# Fitting a minibinder to a chromate resistance protein

We begin with a helical minibinder of 68 residues, resting a short helix, its flanking loops and its last helix against a chromate resistance protein from a Chloroflexota bacterium. All the structures and binding outcomes here are computational estimates, and none has been measured.

Here is the target: MATKWVTRESVRVDRVSSSWLILSFVDPDATLLYVPTDQVLAVAEQENAIPFDIPGVEMGHHGDECAFDAILRAHGPKDDEALAGVARIVRGADTPNKDLTPESRGLNSMANGFKRMAQAGGYDDRESIRRQWYVYNALYLACGGDAANLKDPM

And here is the starting design: MDFLELIKEIGLLDKLDEADDDSAMSFFNHNAIGEIKKYFEANGETLTEEEVQAIAQKAYAEYEKRYQ

Co-folded model of the target and the binder:
Amino acid sequence: MATKWVTRESVRVDRVSSSWLILSFVDPDATLLYVPTDQVLAVAEQENAIPFDIPGVEMGHHGDECAFDAILRAHGPKDDEALAGVARIVRGADTPNKDLTPESRGLNSMANGFKRMAQAGGYDDRESIRRQWYVYNALYLACGGDAANLKDPM
Amino acid sequence: MDFLELIKEIGLLDKLDEADDDSAMSFFNHNAIGEIKKYFEANGETLTEEEVQAIAQKAYAEYEKRYQ
Repeated sequence: MATKWVTRESVRVDRVSSSWLILSFVDPDATLLYVPTDQVLAVAEQENAIPFDIPGVEMGHHGDECAFDAILRAHGPKDDEALAGVARIVRGADTPNKDLTPESRGLNSMANGFKRMAQAGGYDDRESIRRQWYVYNALYLACGGDAANLKDPM
Repeated sequence: MDFLELIKEIGLLDKLDEADDDSAMSFFNHNAIGEIKKYFEANGETLTEEEVQAIAQKAYAEYEKRYQ
């Protein structure tokens, strides 16, 4: 059975990168749902979906780590150094520690640009993730990943 | 319940407003569960984990509406 995942709509760095991680390395047949924040837990129960990146869930922020970290640890390939590198970059971009890696502040700046693009273009989260997909493919490869593992955008 | 007033009463509203768009969830998730528990305990209520999570989710949803 393909998995279902649900998170808050109006996606930003953590939810964009987590969507990329899920479809590229966890379950390429996954269904990803984006709903208003106060509906995430209800939809998770209704759809038997895994909630992520909302307060208090297992696939969310723990300590200084973000939801990408939790998903990678629980569902991702073990001991993947390229994904660990992407995780550090995302963590810095999505937390107050923007200088965690040299790339983190740059990714945060690009995320601000993508937010403005979506606002100006009026397109949804799926389109925003598709437009950002190649950023994460590139970061993965820059962190030493294998191009054979790349997937087409959602 | 007035969830924005709750966030203000537990001391997090100004700090959330200082956080950038991408780090607000990290800050909220780090601080809010404990502060919500304390707030309700000071008012004579001991909440279950599920109740605290539901309040936190609703509070964050109301906070986000300020910036939509």

In the middle of the interface, binder Met25 and Phe28 lie against target Pro55. On one side, the binder's acidic loop, Asp20 to Asp22, meets target Arg12, Lys98 and Lys115. On the other, the last helix crosses target Leu41, Thr37 and Asp38, and its Glu64 forms a salt bridge with target Arg8.

## The acidic loop

Our first mutant, D22N, is expected to bind about as well as the starting design, which we keep. Binder Asp22 pairs with target Arg12 but also sits near the negative Asp94. Neutral asparagine hydrogen-bonds to target Arg12, Asn108 and Asn112 and touches Val13. Plausibly, losing the salt bridge offsets what is gained.

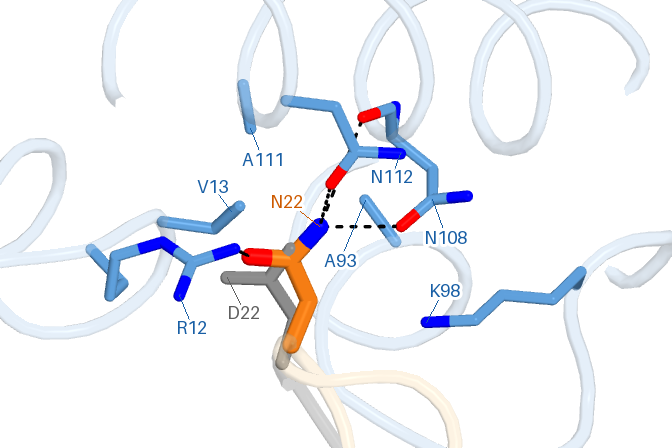
D22N is shown with the old side chain gray, the new one orange, and target residues including Arg12, Asn108 and Asn112 blue. Throughout, dashed lines are the polar contacts of just the one model drawn; the text goes by what most predictions agree on, which may be fewer bonds.

Next door, D21R also leaves expected binding about level and is not kept. The binder loses salt bridges to target Arg12 and Lys115, and the arginine finds no lasting partner. Apparently those bridges add little, as is common when water competes for charged groups.

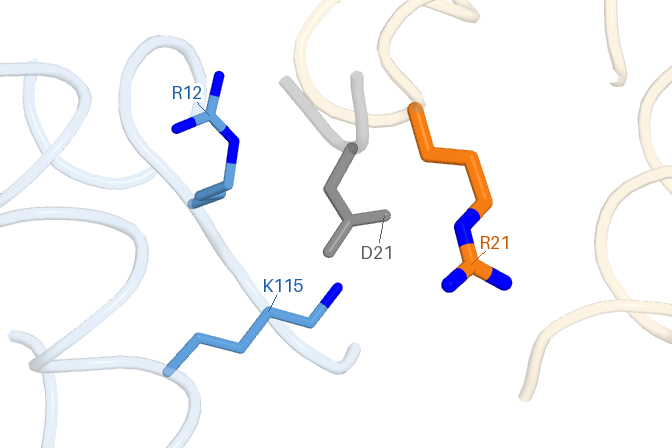
D21R appears beside target Arg12 and Lys115.

## The short helix and its flanks

With F28I, we expect a weaker binder. The binder's Phe28 ring lies against target Pro55, and isoleucine, shorter and branched near the backbone, may cover that proline poorly. This mutant cannot be placed reliably on the target, so its new contacts are unknown.

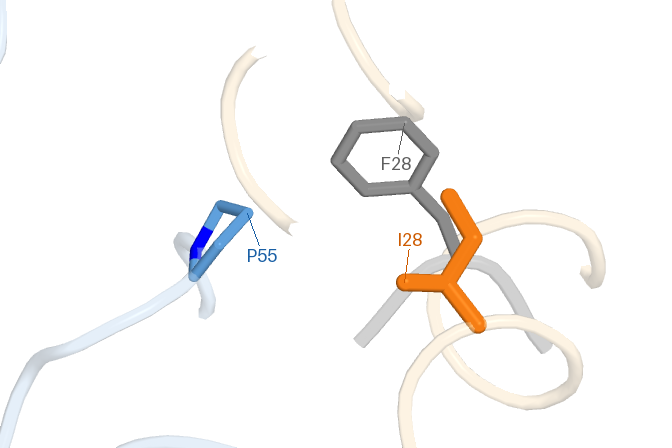
F28I is shown with target Pro55.

The pair S23V and N29L is likewise expected to weaken binding. Binder Ser23 nestles against target Thr95 and Pro96, while binder Asn29 hydrogen-bonds to the backbone of target Gly56 and His61. Leucine's side chain cannot make such bonds, but with two edits and no dependable model of the complex, we cannot assign blame.

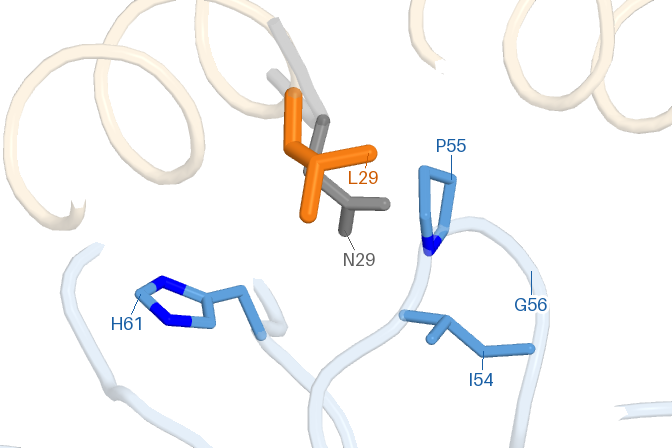
N29L appears among target Ile54, Pro55, Gly56 and His61.

S23D, on its own, gives what we expect to be a weaker binder. Its placement is uncertain, but aspartate brings bulk and charge to serine's spot beside target Thr95 and Pro96, near the acidic Asp94. A small, neutral side chain may suit that space better.

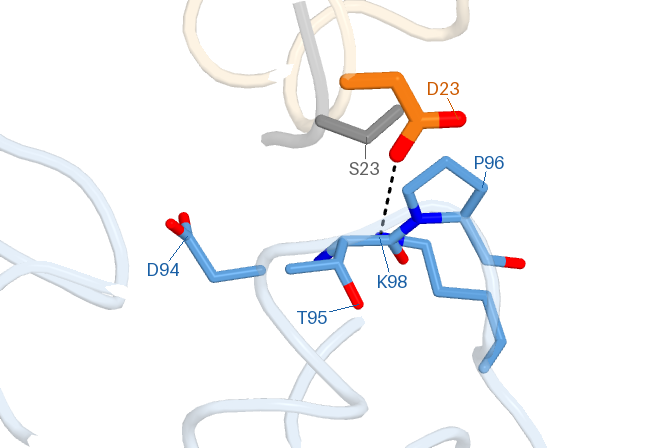
S23D is shown with target Asp94, Thr95, Pro96 and Lys98.

Combining M25L with A61L lowers expected binding too, so the starting design remains the best design so far. Binder Met25 touches target Arg8, Ile54, Pro55 and His61, and binder Ala61 sits against target Thr37 and Asp38. Leucine could be the wrong shape at one site or too large at the other; no reliable arrangement emerges to tell us.

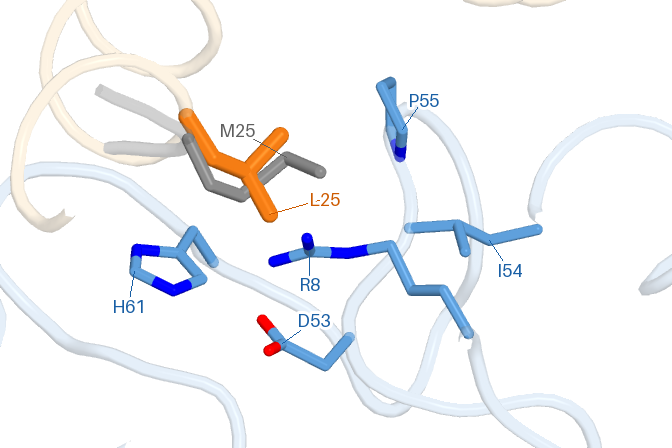
M25L is surrounded by target Arg8, Ile54, Pro55 and His61.

## The last helix and the surface around target Pro55

Now take F28M with Q57V. This mutant is expected to be a much stronger binder, and it becomes the best design so far. Binder Met28 keeps the contact with target Pro55, while Val57 trades glutamine's contact with target Leu41 for Thr37 and Pro55. Binder Phe27, Ile33 and Tyr60 also reach target Pro96, Gly56 and Arg8, respectively. The whole face seems to settle closer, though neither edit can take sole credit.

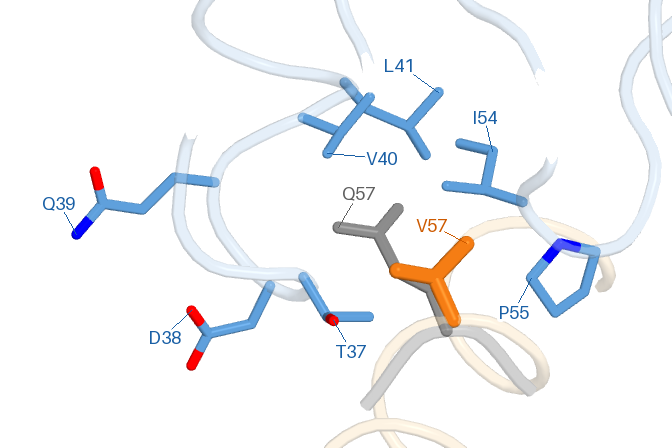
Q57V is shown near target Thr37, Leu41, Ile54 and Pro55.

On that background, D22N with Q53R is expected to bind more strongly still, and both edits go forward. Binder Asn22 removes the like charge near target Asp94 and hydrogen-bonds to Asn112 and the Asn108 backbone. Binder Arg53 does what glutamine did, touching target Leu41 and bonding to the Gly56 backbone. Binder Ala56 and Val57 gain contacts with target Pro55 and Ile54, respectively. D22N made little difference earlier, but the background has changed, so either edit could matter.

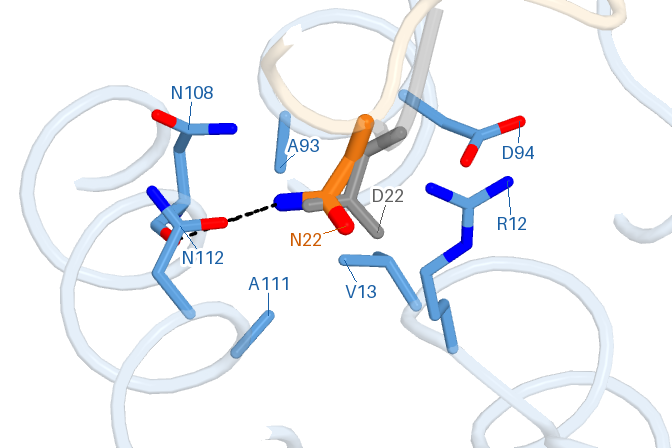
D22N appears with target Val13, Asp94, Asn108 and Asn112.

Y67N yields another expected gain in binding, and we keep it. Neither tyrosine nor asparagine holds a steady contact with the target from this end of the binder, so the contacts do not explain the result.

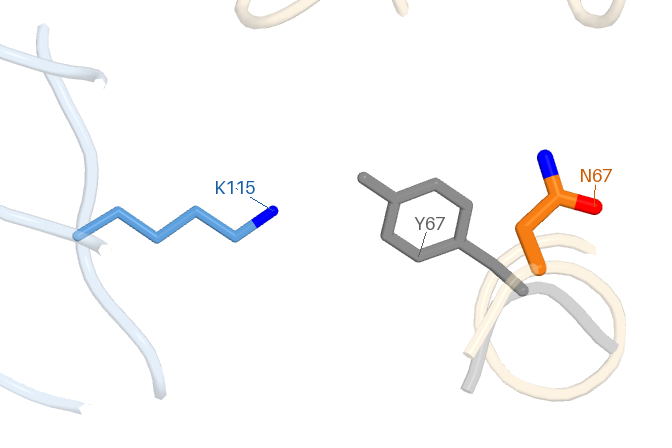
Y67N is shown with target Lys115.

Then comes A56G, also expected to make a stronger binder and also carried forward. Alanine's methyl group rests on target Pro55, whereas glycine only grazes it. Binder Arg53 now reaches target Val57, and binder Asp20 loses its salt bridge to target Lys98. Glycine usually costs helix stability, but here removing the methyl may let the surfaces seat better.

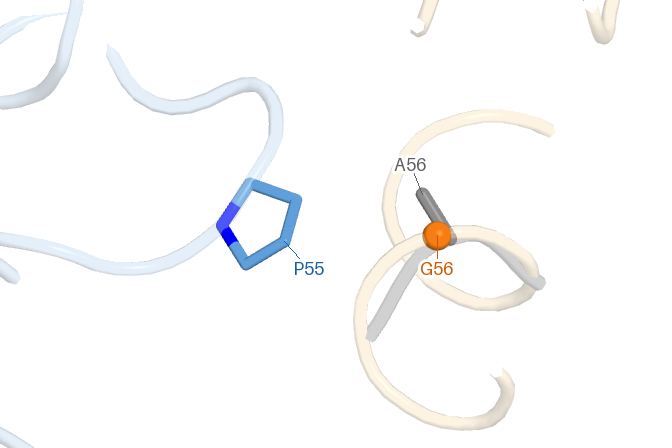
A56G appears beside target Pro55.

M28L is expected to be a much weaker binder than the best design so far. Binder Met28 lies against target Pro55, and with leucine no convincing bound arrangement appears. Recall isoleucine at this position: both branched aliphatic residues fare poorly, suggesting that shape matters beyond hydrophobicity.

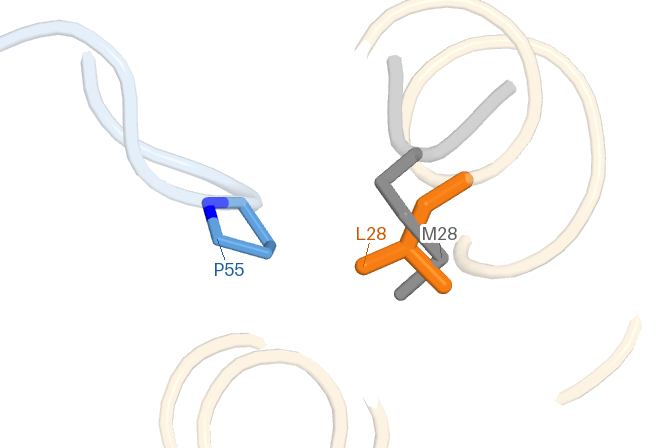
M28L is shown with target Pro55.

For A61E with E64Q, expected binding falls sharply. The first edit puts an acid where binder Ala61 meets target Thr37 and Asp38, and the second removes the charge that pairs with target Arg8. Repulsion and lost attraction are both plausible, although the mutant's position is unresolved.

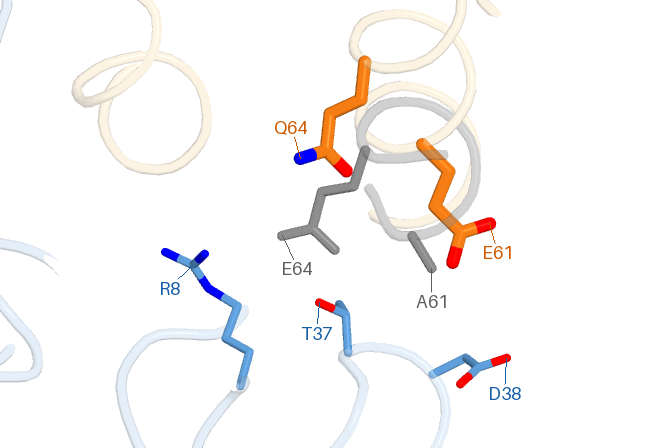
A61E and E64Q appear with target Arg8, Thr37 and Asp38.

R53E with E64L is also expected to be far weaker, and its placement is doubtful. Glutamate may not reproduce binder Arg53's reach across target Leu41, Gly56 and Val57. Leucine can supply neither binder Glu64's salt bridge to target Arg8 nor its hydrogen bond to Thr37. Both of these double mutants remove Glu64, which is suggestive but does not isolate it.

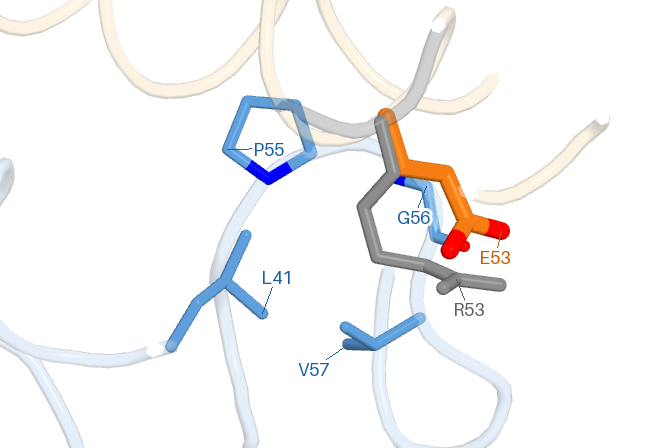
R53E, laid onto the earlier design's pose, is shown with target Leu41, Pro55, Gly56 and Val57.

## The loops beside the central patch

N22D with M28F restores two starting residues, and we expect a much weaker binder. Binder Asp22 regains its salt bridge to target Arg12, along with its proximity to Asp94, and Phe28 still touches target Pro55. Binder residues 21 and 22 both lose hydrogen bonds to target Asn112. The cost could lie in that network, in the ring's fit, or in both.

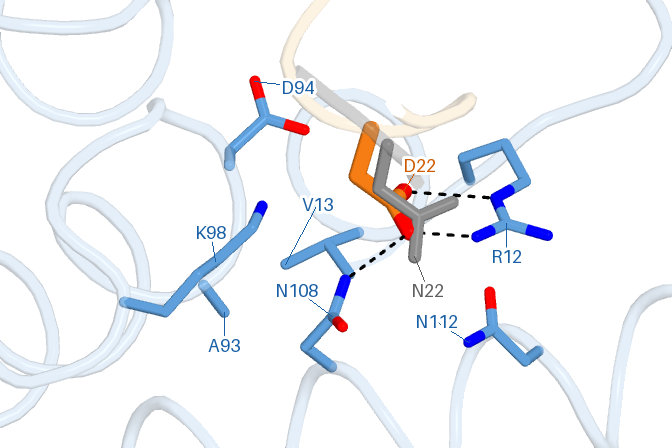
N22D is shown among target Arg12, Asp94, Asn108 and Asn112.

S23V and N29L return on the best design so far, this time with a large expected loss of binding. Binder Ser23 still sits against target Thr95 and Pro96, while Asn29 now touches target His61 and bonds to the Gly63 backbone. Again the mutant has no trustworthy placement, suggesting that at least one of these loop sites needs its small or polar residue.

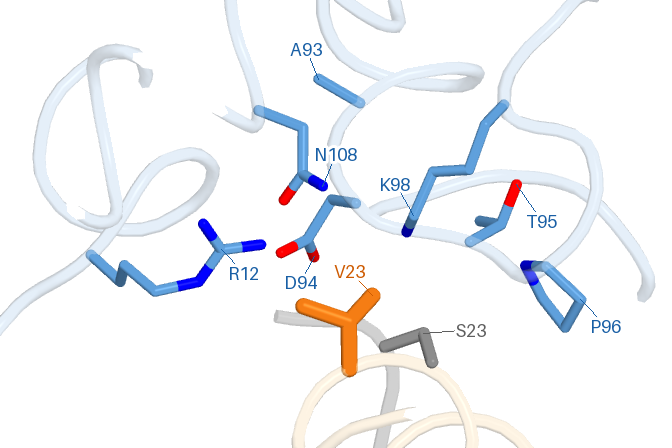
S23V appears near target Asp94, Thr95 and Pro96.

## The helical faces toward target Asp38 and Pro55

With V57A and A61P together, a far weaker binder is expected. Alanine shortens the binder side chain that touches target Thr37, Leu41 and Ile54, while proline can distort the helix opposite target Asp38. Both explanations are inferences, since the new contacts cannot be established.

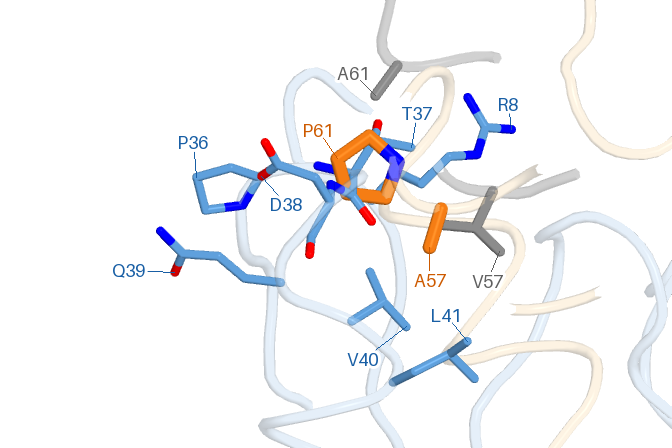
V57A and A61P, laid onto the earlier design's pose, are shown with target Thr37, Asp38 and Leu41.

I33Y greatly weakens expected binding. Binder Ile33 touches target Pro55, but the larger tyrosine makes no lasting contact, perhaps because it cannot fit. The binder's acidic loop also rearranges, losing Asp21's hold on target Asn112 and regaining salt bridges to Lys98 and Lys115, which evidently do not compensate.

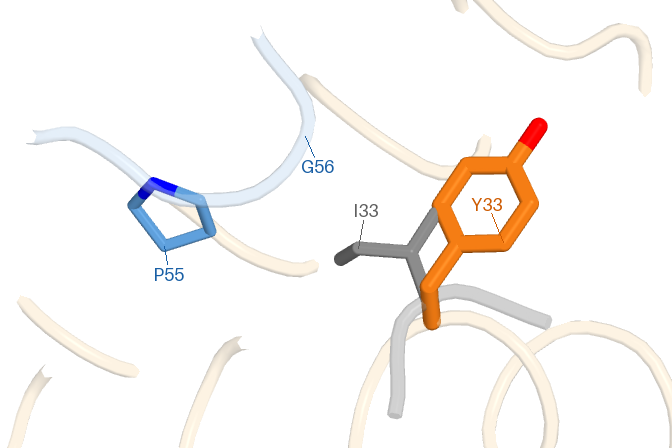
I33Y is shown beside target Pro55 and Gly56.

K65H is expected to be a weaker binder as well. Binder Lys65 forms a salt bridge with target Asp38, whereas histidine, shorter and mostly uncharged, has no steady partner. Losing that pair is the likely cost, though the acidic loop shifts its contacts here too.

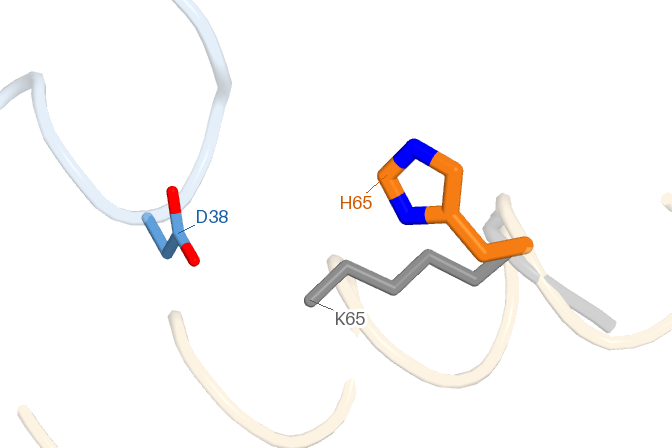
K65H appears with target Asp38.

## The whole interface

The best design overall carries D22N, F28M, Q53R, A56G, Q57V and Y67N. Its interface is confidently modelled, and it is expected to be a much stronger binder than the start.

Here is its sequence: MDFLELIKEIGLLDKLDEADDNSAMSFMNHNAIGEIKKYFEANGETLTEEEVRAIGVKAYAEYEKRNQ

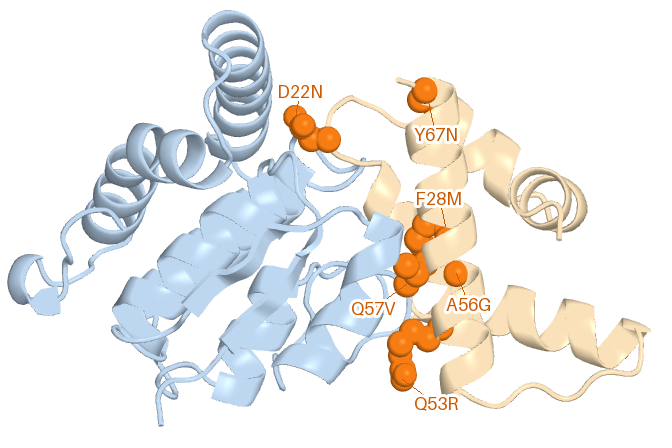
The final complex shows the target in pale blue and the binder in pale orange, with side chains that differ from the start as orange spheres.

So what does this target want? The predictions favor a closely fitted nonpolar surface around target Ile54 and Pro55, supplied by binder Met25, Met28, Ile33 and Val57. Along the last helix, they favor very small residues at 56 and 61, the long Arg53 over target Gly56, and complementary charges, with Glu64 facing target Arg8 and Lys65 facing target Asp38. In the binder's loops, they favor neutral polar residues: Asn22 near target Asn108 and Asn112, Ser23 against Thr95 and Pro96, and Asn29 beside His61. Several of these preferences rest on paired edits, and the benefit of binder Asn67 is unexplained.

The predictions argue against branched aliphatic residues at binder position 28, tyrosine at 33, aspartate at 23 and histidine at 65. Less directly, they discourage hydrophobic replacements in the loops, bulk or proline at 61, and losing the acid at 64. They also give little reason to chase salt bridges from the acidic loop, where more of them do not mean stronger predicted binding.